Reading a nanobody interface on a BrnT toxin, edit by edit

The surface this nanobody covers is a stretch of beta strands and neighboring loops, with a helix near the target's C-terminus at one side. It offers a mix of hydrophobic side chains, acidic groups and exposed backbone. The target is a BrnT family toxin from Sphingobium fuliginis. All structures and binding effects here are computed, and none has been measured.

Target sequence: MEVESDPAKDATNIAKHGVSLQAAERFDWDTALVVEDDRFDYGEMRFYAVGYIGDRLHTLIYADGSHEDAVRAISLWPSTRAEVKRYEA

Starting nanobody, 121 residues: QVQLQESGGGLVQAGGSLRLSCTYSGQSISRYEMGWFRQAPGKERETVATIGPFFDTTQYADAVKGRFTISRDNAKDTVYLEMNSLKPEDTAVYYCASMRYTGTSLIIENWGQGTQVTVSS

A model of the two together, with the target as the first chain:
């Protein structure tokens, strides 16, 4: 899975969460929890995922990328305790 | 081994109701997208309803909207399909499935064995 990102969004994500969006290239899709994110009208389909990067769970917001085998990373952060608990349930 | 088992099918008169259940043995359903599918004789298997993990977001085929309700009980590892106002056109084998996303693509992980629903006039 190729990961695309906007450099301005990546800079914001690092400033806010201490994690580069490029880390999503190591996201483990095979064991991830993924849902469609319909909380707002974003003008596109967005997805909410909880999955491993290395040995730590991360939460990724993403959308369709520019081609079939790509996703566009929007936000990425180390999962909260509540998100970890839901993943582990 | 991971297994999905459906139950609750049977014969019912048009206008009647049935509740299907699907239990996932050996694994939690909590991280999976779950769905009900159906296949009438001589036709391709089609999606009936899906329910997402976490937010329990539901989607329905147009033909069943307003009549069918999908729900999940993660504590029992069970997904349900409540079918109301049944029509002869709803006659099919109904299958439960577990699914997951890879990127933005939804992939079937496991199928159940199926349960027959027959709606008579």
């Amino acid at each position: 899975m190729e990961v695309e990102s906007d450099p301005a969004k990546d800079a914001t994500n690092i400033a806010k969460h201490g994690v580069s969006l490029q880390a999503a290239e190591r996201f483990d899709w095979d064991t991830a929890l993924v849902v469609e994110d319909d909380r707002f009208d974003y003008g596109e389909m967005r997805f909410y995922a909880v999955g491993y990067i290395g040995d730590r769970l991360h939460t990724l917001i993403y959308a369709d990328g520019s081609h079939e085998d790509a996703v566009r990373a929007i936000s990425l952060w180390p999962s909260t305790r509540a998100e970890v608990k839901r993943y582990e349930a | 081994q991971v297994q999905l088992q459906e139950s609750g099918g049977g014969l019912v008169q048009a206008g009647g109701s049935l509740r299907l259940s699907c239990t996932y043995s050996g694994q939690s359903i909590s991280r999976y997208e779950m769905g009900w599918f159906r296949q009438a004789p001589g036709k391709e298997r089609e999606t009936v309803a899906t329910i997402g993990p976490f937010f329990d977001t539901t989607q329905y085929a147009d033909a069943v909207k307003g009549r069918f309700t999908i729900s999940r009980d993660n504590a029992k590892d069970t997904v349900y399909l409540e079918m109301n106002s049944l029509k002869p056109e709803d006659t099919a084998v109904y299958y439960c499935a577990s699914m997951r996303y890879t990127g933005t693509s939804l992939i079937i992980e496991n199928w159940g064995q199926g349960t027959q629903v027959t709606v008579s006039s």

Residues are numbered sequentially along each chain, not by an antibody scheme. At the start, the binder's CDR1 and CDR2 loops lie around target Leu33, Val35 and the helix, while CDR3 spans target Asp30, Phe47, Tyr62 and Asp64. Each trial edits the incumbent, the best design so far, and is compared with it.

Q: What does changing threonine 102 to arginine in CDR3 do?

A: The edit is favored by the calculation and carried forward. Threonine only grazes target Met1 and Trp29, and arginine grazes just Met1. Elsewhere, binder Arg100 adds contact with target Asp30, including a hydrogen bond to its backbone, and binder Phe54 gains a backbone hydrogen bond to target Arg86. The benefit may be indirect, or may reflect added positive charge near an acidic patch.

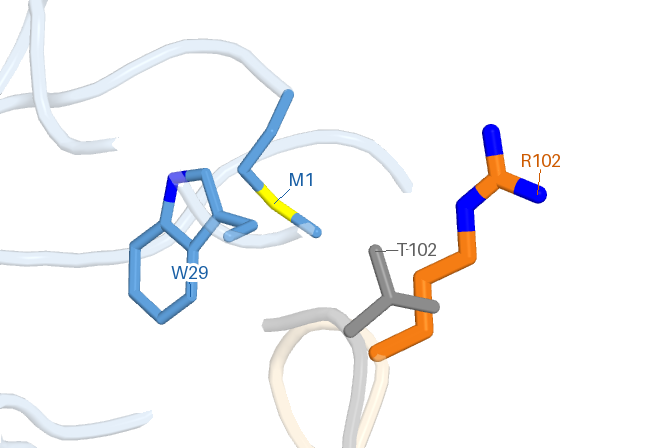
Threonine 102 to arginine near target Met1 and Trp29, with the old side chain gray, the new one orange and target residues blue. The close-ups each come from a single predicted structure, whose polar contacts are dashed; a bond that most other predictions lack is treated as absent in the text.

Q: How does proline 53 to leucine fare in CDR2?

A: Computed binding is essentially unchanged, so the incumbent stays. Proline rests against target Leu33 and Val35, whereas leucine keeps only Val35. Binder Phe54 picks up Val35, and binder Ser30 loses its hydrogen bond to the backbone of target Ala89. The gains and losses seem to cancel.

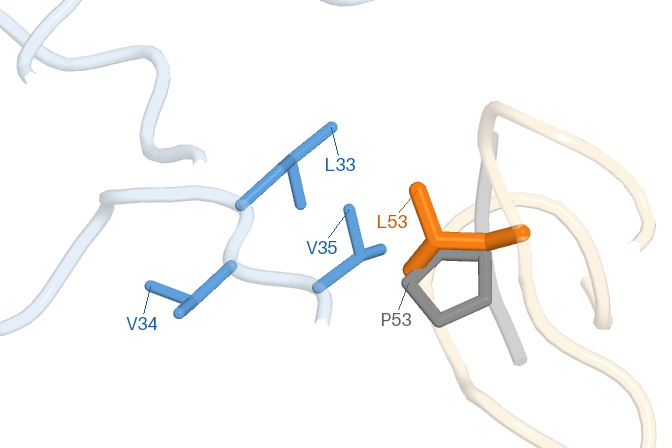
Proline 53 to leucine, with target Leu33, Val34 and Val35.

Q: What about tyrosine 101 to isoleucine in CDR3?

A: The calculation finds little difference, and tyrosine is retained. In the incumbent, its ring lies against target Val34 and Phe47. Isoleucine keeps both and adds Val35, while binder Arg100 loses some contact with target Asp30. A branched hydrophobic side chain can apparently stand in for the ring.

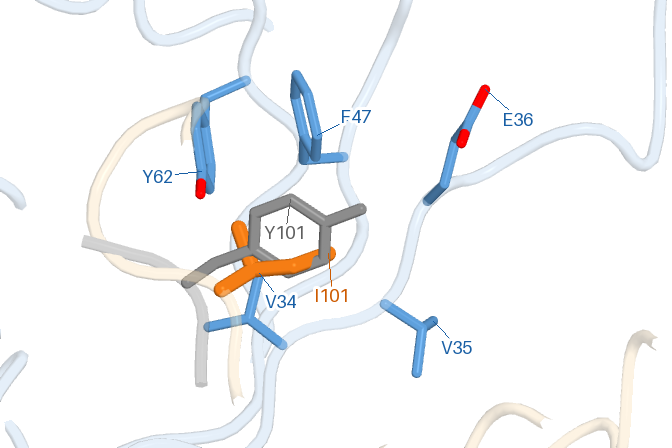
Tyrosine 101 to isoleucine, with target Val34, Val35, Glu36 and Phe47.

Q: What happens when isoleucine 29 to leucine, in CDR1, accompanies proline 53 to leucine?

A: Predicted binding is about level, and neither edit is kept. Position 29 has no lasting target contact with either residue. Leu53 this time reaches both target Leu33 and Val35, as proline does. Neighboring contacts reshuffle: binder Phe55 reaches target Arg39, for example, while binder Phe54 loses its hydrogen bond to target Arg86.

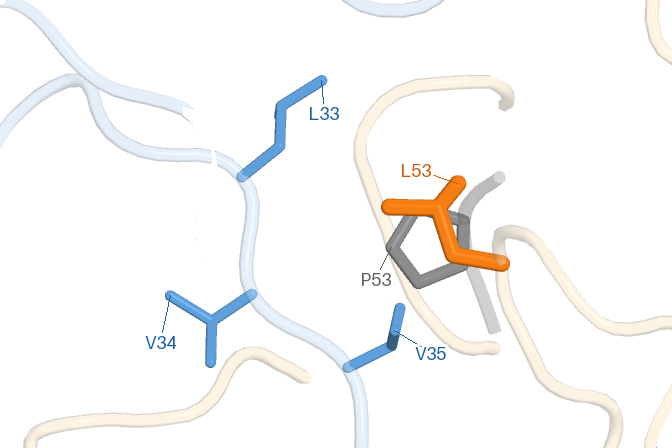
Proline 53 to leucine in the double variant, beside target Leu33, Val34 and Val35.

Q: How do arginine 31 to serine in CDR1 and tyrosine 101 to arginine do together?

A: The pair is strongly disfavored and dropped. In the incumbent, Arg31 lies along target Leu33 and Tyr87 and hydrogen bonds to the backbone of target Thr31, while Tyr101 covers target Val34 and Phe47. The variant cannot be placed reliably, so its contacts are unknown. Shortening one side chain and putting charge on a hydrophobic patch could each be costly.

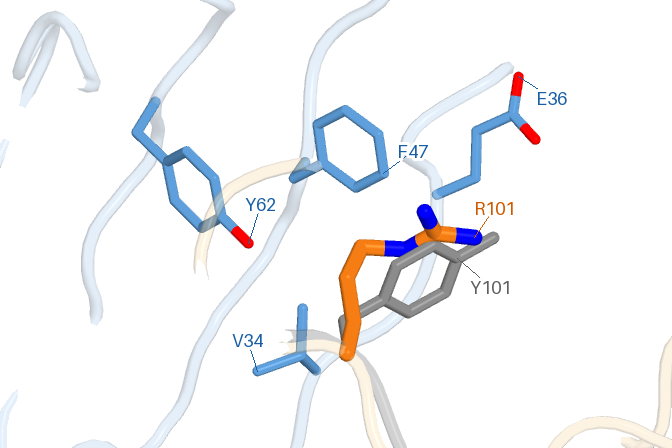
Tyrosine 101 to arginine, laid onto the incumbent's pose, with target Val34, Glu36, Phe47 and Tyr62.

Q: What follows from serine 30 to tyrosine in CDR1?

A: Computed binding holds steady, and serine stays. Tyrosine gives up serine's hydrogen bond to the backbone of target Ala89 and leans on Arg86 and Ala89 instead. Binder Pro53 loses target Leu33, and binder Glu33 comes close to the similarly charged target Glu36, which may help offset the new packing.

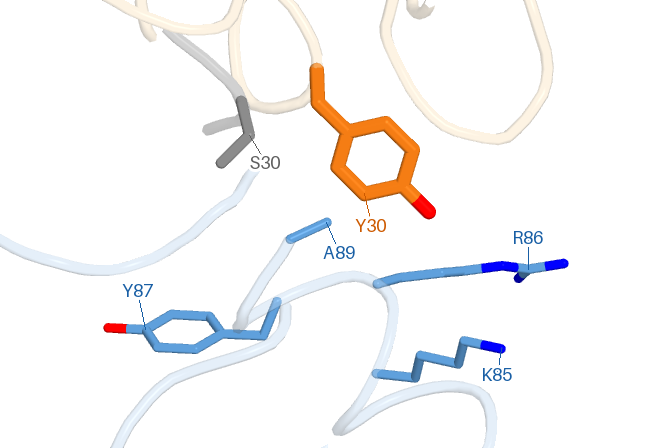
Serine 30 to tyrosine, with target Arg86, Tyr87 and Ala89.

Q: What is the effect of serine 28 to tryptophan in CDR1 with phenylalanine 54 to tyrosine in CDR2?

A: The calculation has no clear preference, so the incumbent stands. Serine only brushes target Ala89, while tryptophan settles against Glu88. Tyr54 still touches target Arg86 but lacks phenylalanine's contacts with Leu33 and Tyr48 and its backbone hydrogen bond. Either the edits compensate or those contacts are worth little.

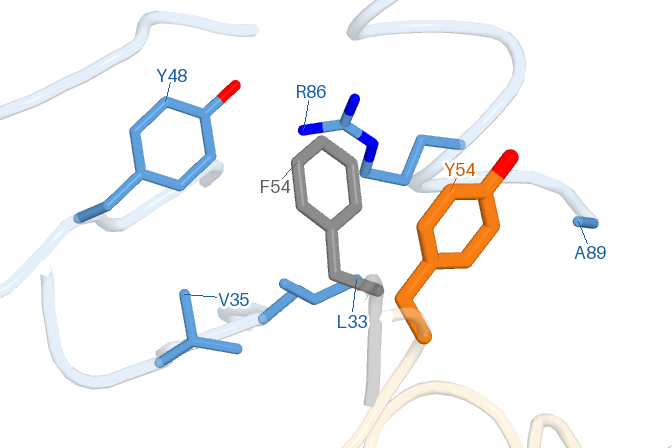
Phenylalanine 54 to tyrosine, with target Leu33, Tyr48 and Arg86.

Q: What does arginine 31 to glycine do?

A: This variant is predicted to bind more weakly and is set aside. Glycine hardly reaches target Leu33, and both the contact with Tyr87 and the hydrogen bond to the Thr31 backbone disappear. Binder Pro53 loses Leu33 too. The likely lesson is that this hydrophobic surface needs a side chain long enough to cover it.

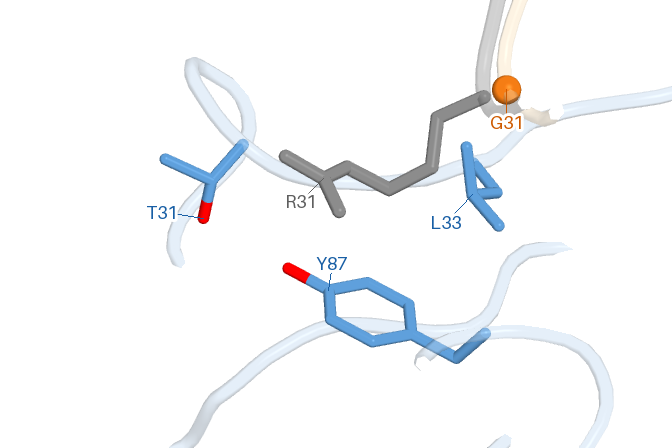
Arginine 31 to glycine, with target Thr31, Leu33 and Tyr87.

Q: How about tyrosine 101 to lysine with glycine 103 to leucine, both in CDR3?

A: Computed binding goes down sharply, and both edits are discarded. The incumbent sets Tyr101 against target Val34 and Phe47, and the Gly103 backbone hydrogen bonds to target Tyr62. No dependable binding geometry emerges for the variant. Lysine may suit the hydrophobic patch poorly and leucine may crowd the loop, but their effects cannot be separated.

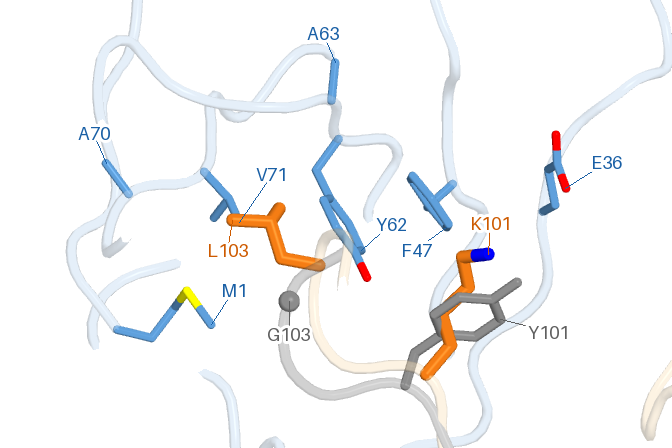
Tyrosine 101 to lysine and glycine 103 to leucine, laid onto the incumbent's pose, with target Phe47, Tyr62 and Val71.

Q: What comes of phenylalanine 54 to lysine?

A: The edit is disfavored by the calculation and not kept. Lysine touches target Val35 and Arg86, giving up Leu33, Tyr48 and the backbone hydrogen bond. It also brings a positive charge close to that of Arg86, so repulsion is a plausible cause.

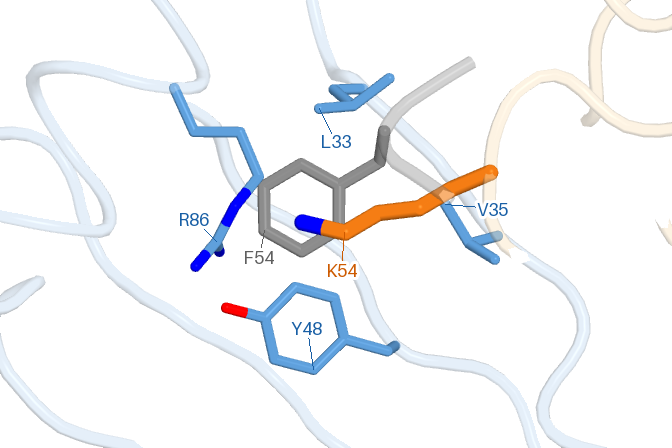
Phenylalanine 54 to lysine, with target Leu33, Val35, Tyr48 and Arg86.

Q: And phenylalanine 54 to alanine?

A: This design is predicted to bind more tightly and becomes the incumbent. Alanine also gives up target Leu33, Tyr48 and the hydrogen bond, but it still touches Arg86, which binder Phe55 now reaches as well. A small residue may leave its neighbor room to settle. Since alanine sheds the same contacts as lysine, charge looks the likelier explanation for lysine's result.

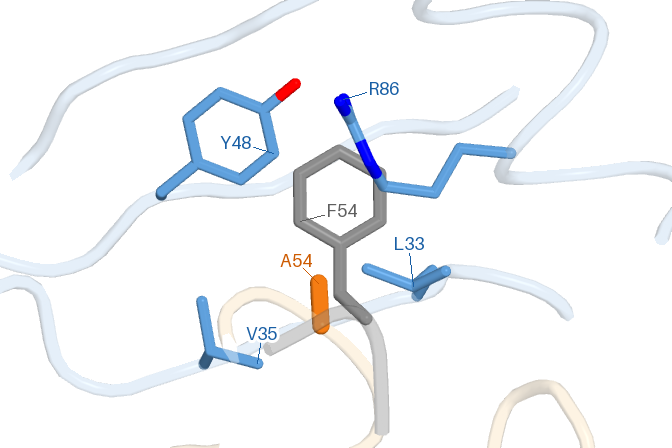
Phenylalanine 54 to alanine, with target Leu33, Val35, Tyr48 and Arg86.

Q: What happens with glycine 103 to aspartate plus threonine 104 to asparagine in CDR3?

A: The variant is predicted to bind far more weakly, and the incumbent remains. Gly103 normally bonds to target Tyr62, while Thr104 nestles against Phe47, Tyr62 and Asp64 and hydrogen bonds to Asp64. The variant's placement is too uncertain to read. Aspartate might be repelled by this acidic region, and asparagine lacks threonine's methyl group, but neither is tested alone.

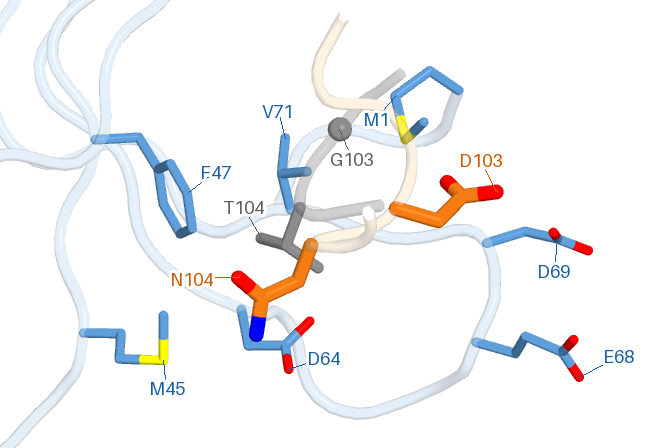
Glycine 103 to aspartate and threonine 104 to asparagine, laid onto the incumbent's pose, with target Phe47, Asp64, Glu68 and Asp69.

Q: How do glutamate 33 to glutamine in CDR1 and glycine 52 to alanine in CDR2 fare?

A: Computed binding goes up, and both edits are carried forward. Binder position 33 makes no stable target contact before or after, and position 52 only skims target Val35 either way. Binder Tyr101, however, regains the packing and hydrogen bond with target Glu36 that it has in the starting design. Removing a negative charge near Glu36 could help, as could stiffening CDR2, so the credit belongs to the pair.

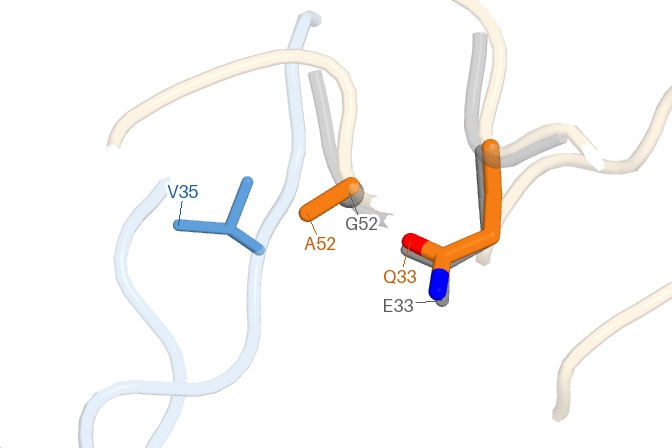
Glycine 52 to alanine and glutamate 33 to glutamine, with target Val35.

Q: What about arginine 31 to lysine together with isoleucine 108 to tyrosine in CDR3?

A: The calculation favors the pair, which gives a new incumbent. Lysine keeps arginine's contacts with target Leu33 and Tyr87, and its hydrogen bond goes to the backbone of Tyr87 instead of Thr31. Position 108 stays clear of the target with either residue. These contacts do not clearly explain the gain or show which edit supplies it.

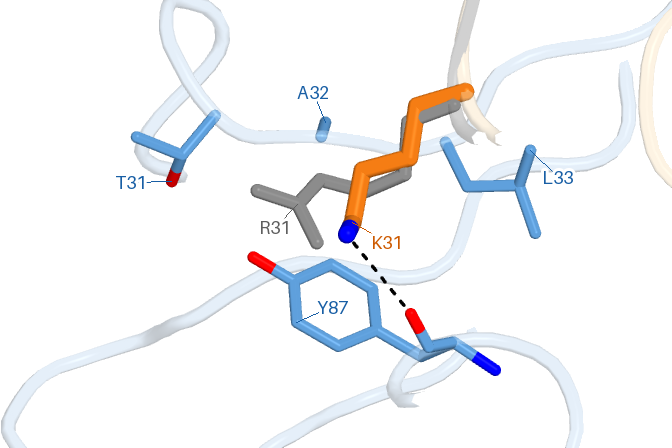
Arginine 31 to lysine, with target Thr31, Leu33 and Tyr87.

Q: What results from tyrosine 101 to arginine with threonine 104 to proline?

A: Computed binding falls steeply, so neither edit survives. The incumbent's Tyr101 and Thr104 both touch target Phe47, and they hydrogen bond to Glu36 and Asp64 respectively. The variant yields no trustworthy pose. Proline has no hydroxyl and constrains the backbone, while arginine may again be ill suited to the hydrophobic patch.

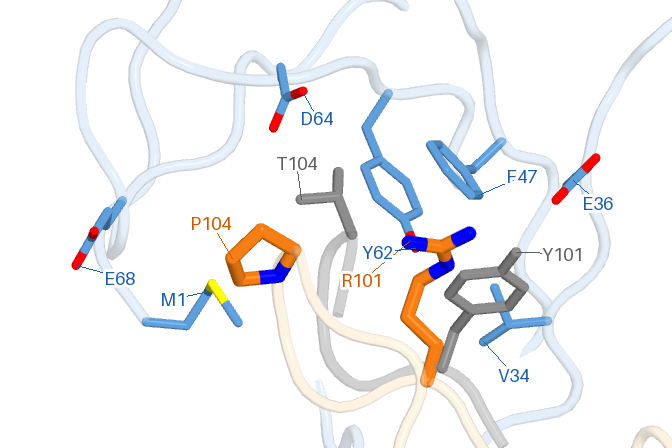
Tyrosine 101 to arginine and threonine 104 to proline, laid onto the incumbent's pose, with target Glu36, Phe47 and Asp64.

Q: How does alanine 52 to serine do alongside arginine 100 to tyrosine in CDR3?

A: The combination is disfavored and left behind. Serine skims target Val35 just as alanine does. Arg100 has a salt bridge to target Asp30 and a hydrogen bond to the Trp29 backbone, whereas tyrosine holds no lasting contact. The lost charge pairing is the likelier cause, though serine may contribute.

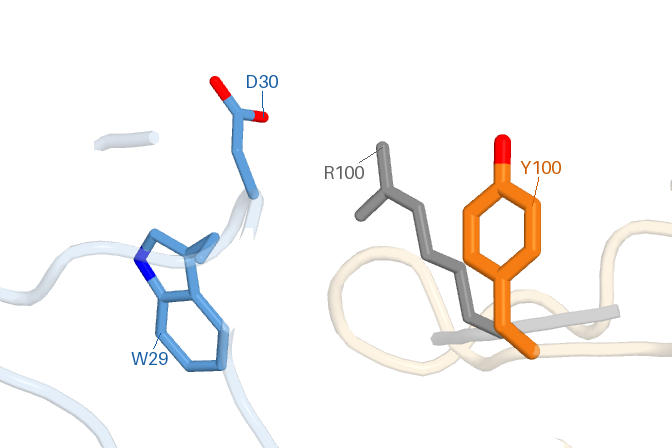
Arginine 100 to tyrosine, with target Trp29 and Asp30.

Q: What does threonine 104 to phenylalanine do?

A: Predicted binding stays about the same, and threonine is retained. The ring keeps target Phe47, Tyr62 and Asp64 and adds Met45 and Ala63, but the hydrogen bond to Asp64 goes, and binder Tyr101 loses its packing against target Glu36. Broader hydrophobic contact seems roughly to repay those losses.

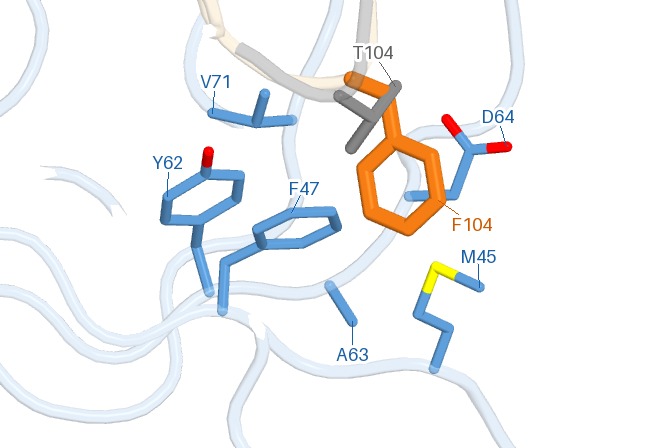
Threonine 104 to phenylalanine, with target Met45, Phe47, Tyr62, Ala63 and Asp64.

Q: What happens with glycine 103 to methionine?

A: Computed binding goes down, and glycine stays. Methionine preserves the backbone hydrogen bond to target Tyr62 and adds contact with Met1, Trp29 and Val71, yet binder Arg100 loses its salt bridge to target Asp30. The added bulk may shift the loop, costing more than the new contacts bring.

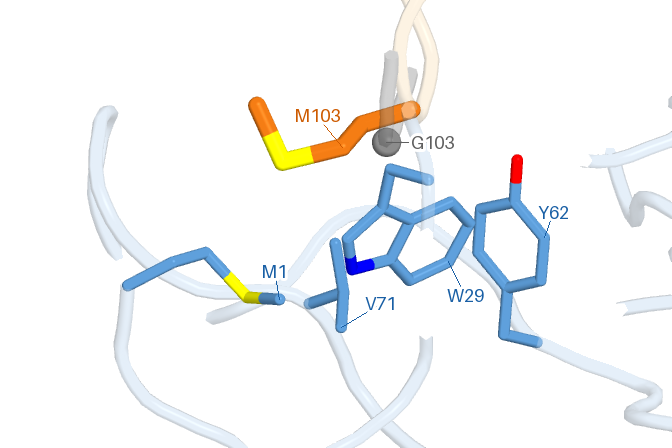
Glycine 103 to methionine, with target Met1, Trp29, Tyr62 and Val71.

The best design overall is the one from trial 14. It carries arginine 31 to lysine, glutamate 33 to glutamine, glycine 52 to alanine, phenylalanine 54 to alanine, threonine 102 to arginine and isoleucine 108 to tyrosine. It is predicted to bind far more tightly than the start, with moderate confidence in the modelled interface.

Final nanobody: QVQLQESGGGLVQAGGSLRLSCTYSGQSISKYQMGWFRQAPGKERETVATIAPAFDTTQYADAVKGRFTISRDNAKDTVYLEMNSLKPEDTAVYYCASMRYRGTSLIYENWGQGTQVTVSS

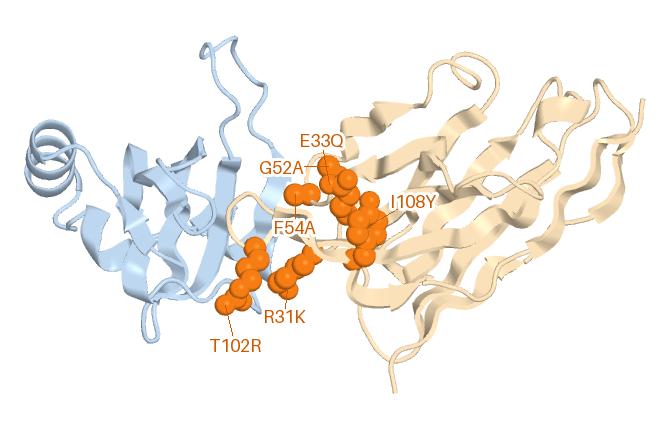
The whole final complex, with the target pale blue, the binder pale orange and the side chains that differ from the start as orange spheres.

What does this target want from a binder? In CDR3, the predictions favor arginine at 100 and 102, both of which form salt bridges with target Asp30 in the final model. Position 101 suits a hydrophobic side chain over target Val34 and Phe47, with tyrosine also able to bond to Glu36. Glycine is preferred at 103, where the backbone bonds to target Tyr62. At 104, threonine and phenylalanine serve about equally against target Phe47, Tyr62 and Asp64.

In the other loops, the predictions favor a long side chain such as lysine or arginine at 31, covering target Leu33 and Tyr87. They also favor a small, neutral residue at 54 beside target Arg86, flanked by hydrophobic residues at 53 and 55 over target Val35. Glutamine at 33, alanine at 52 and tyrosine at 108 are supported only as members of pairs.

The calculations argue against glycine at 31, lysine at 54, bulk at 103 and disturbing the salt bridge from Arg100. Positive charge at 101 is also best avoided, although it is only tried alongside other edits.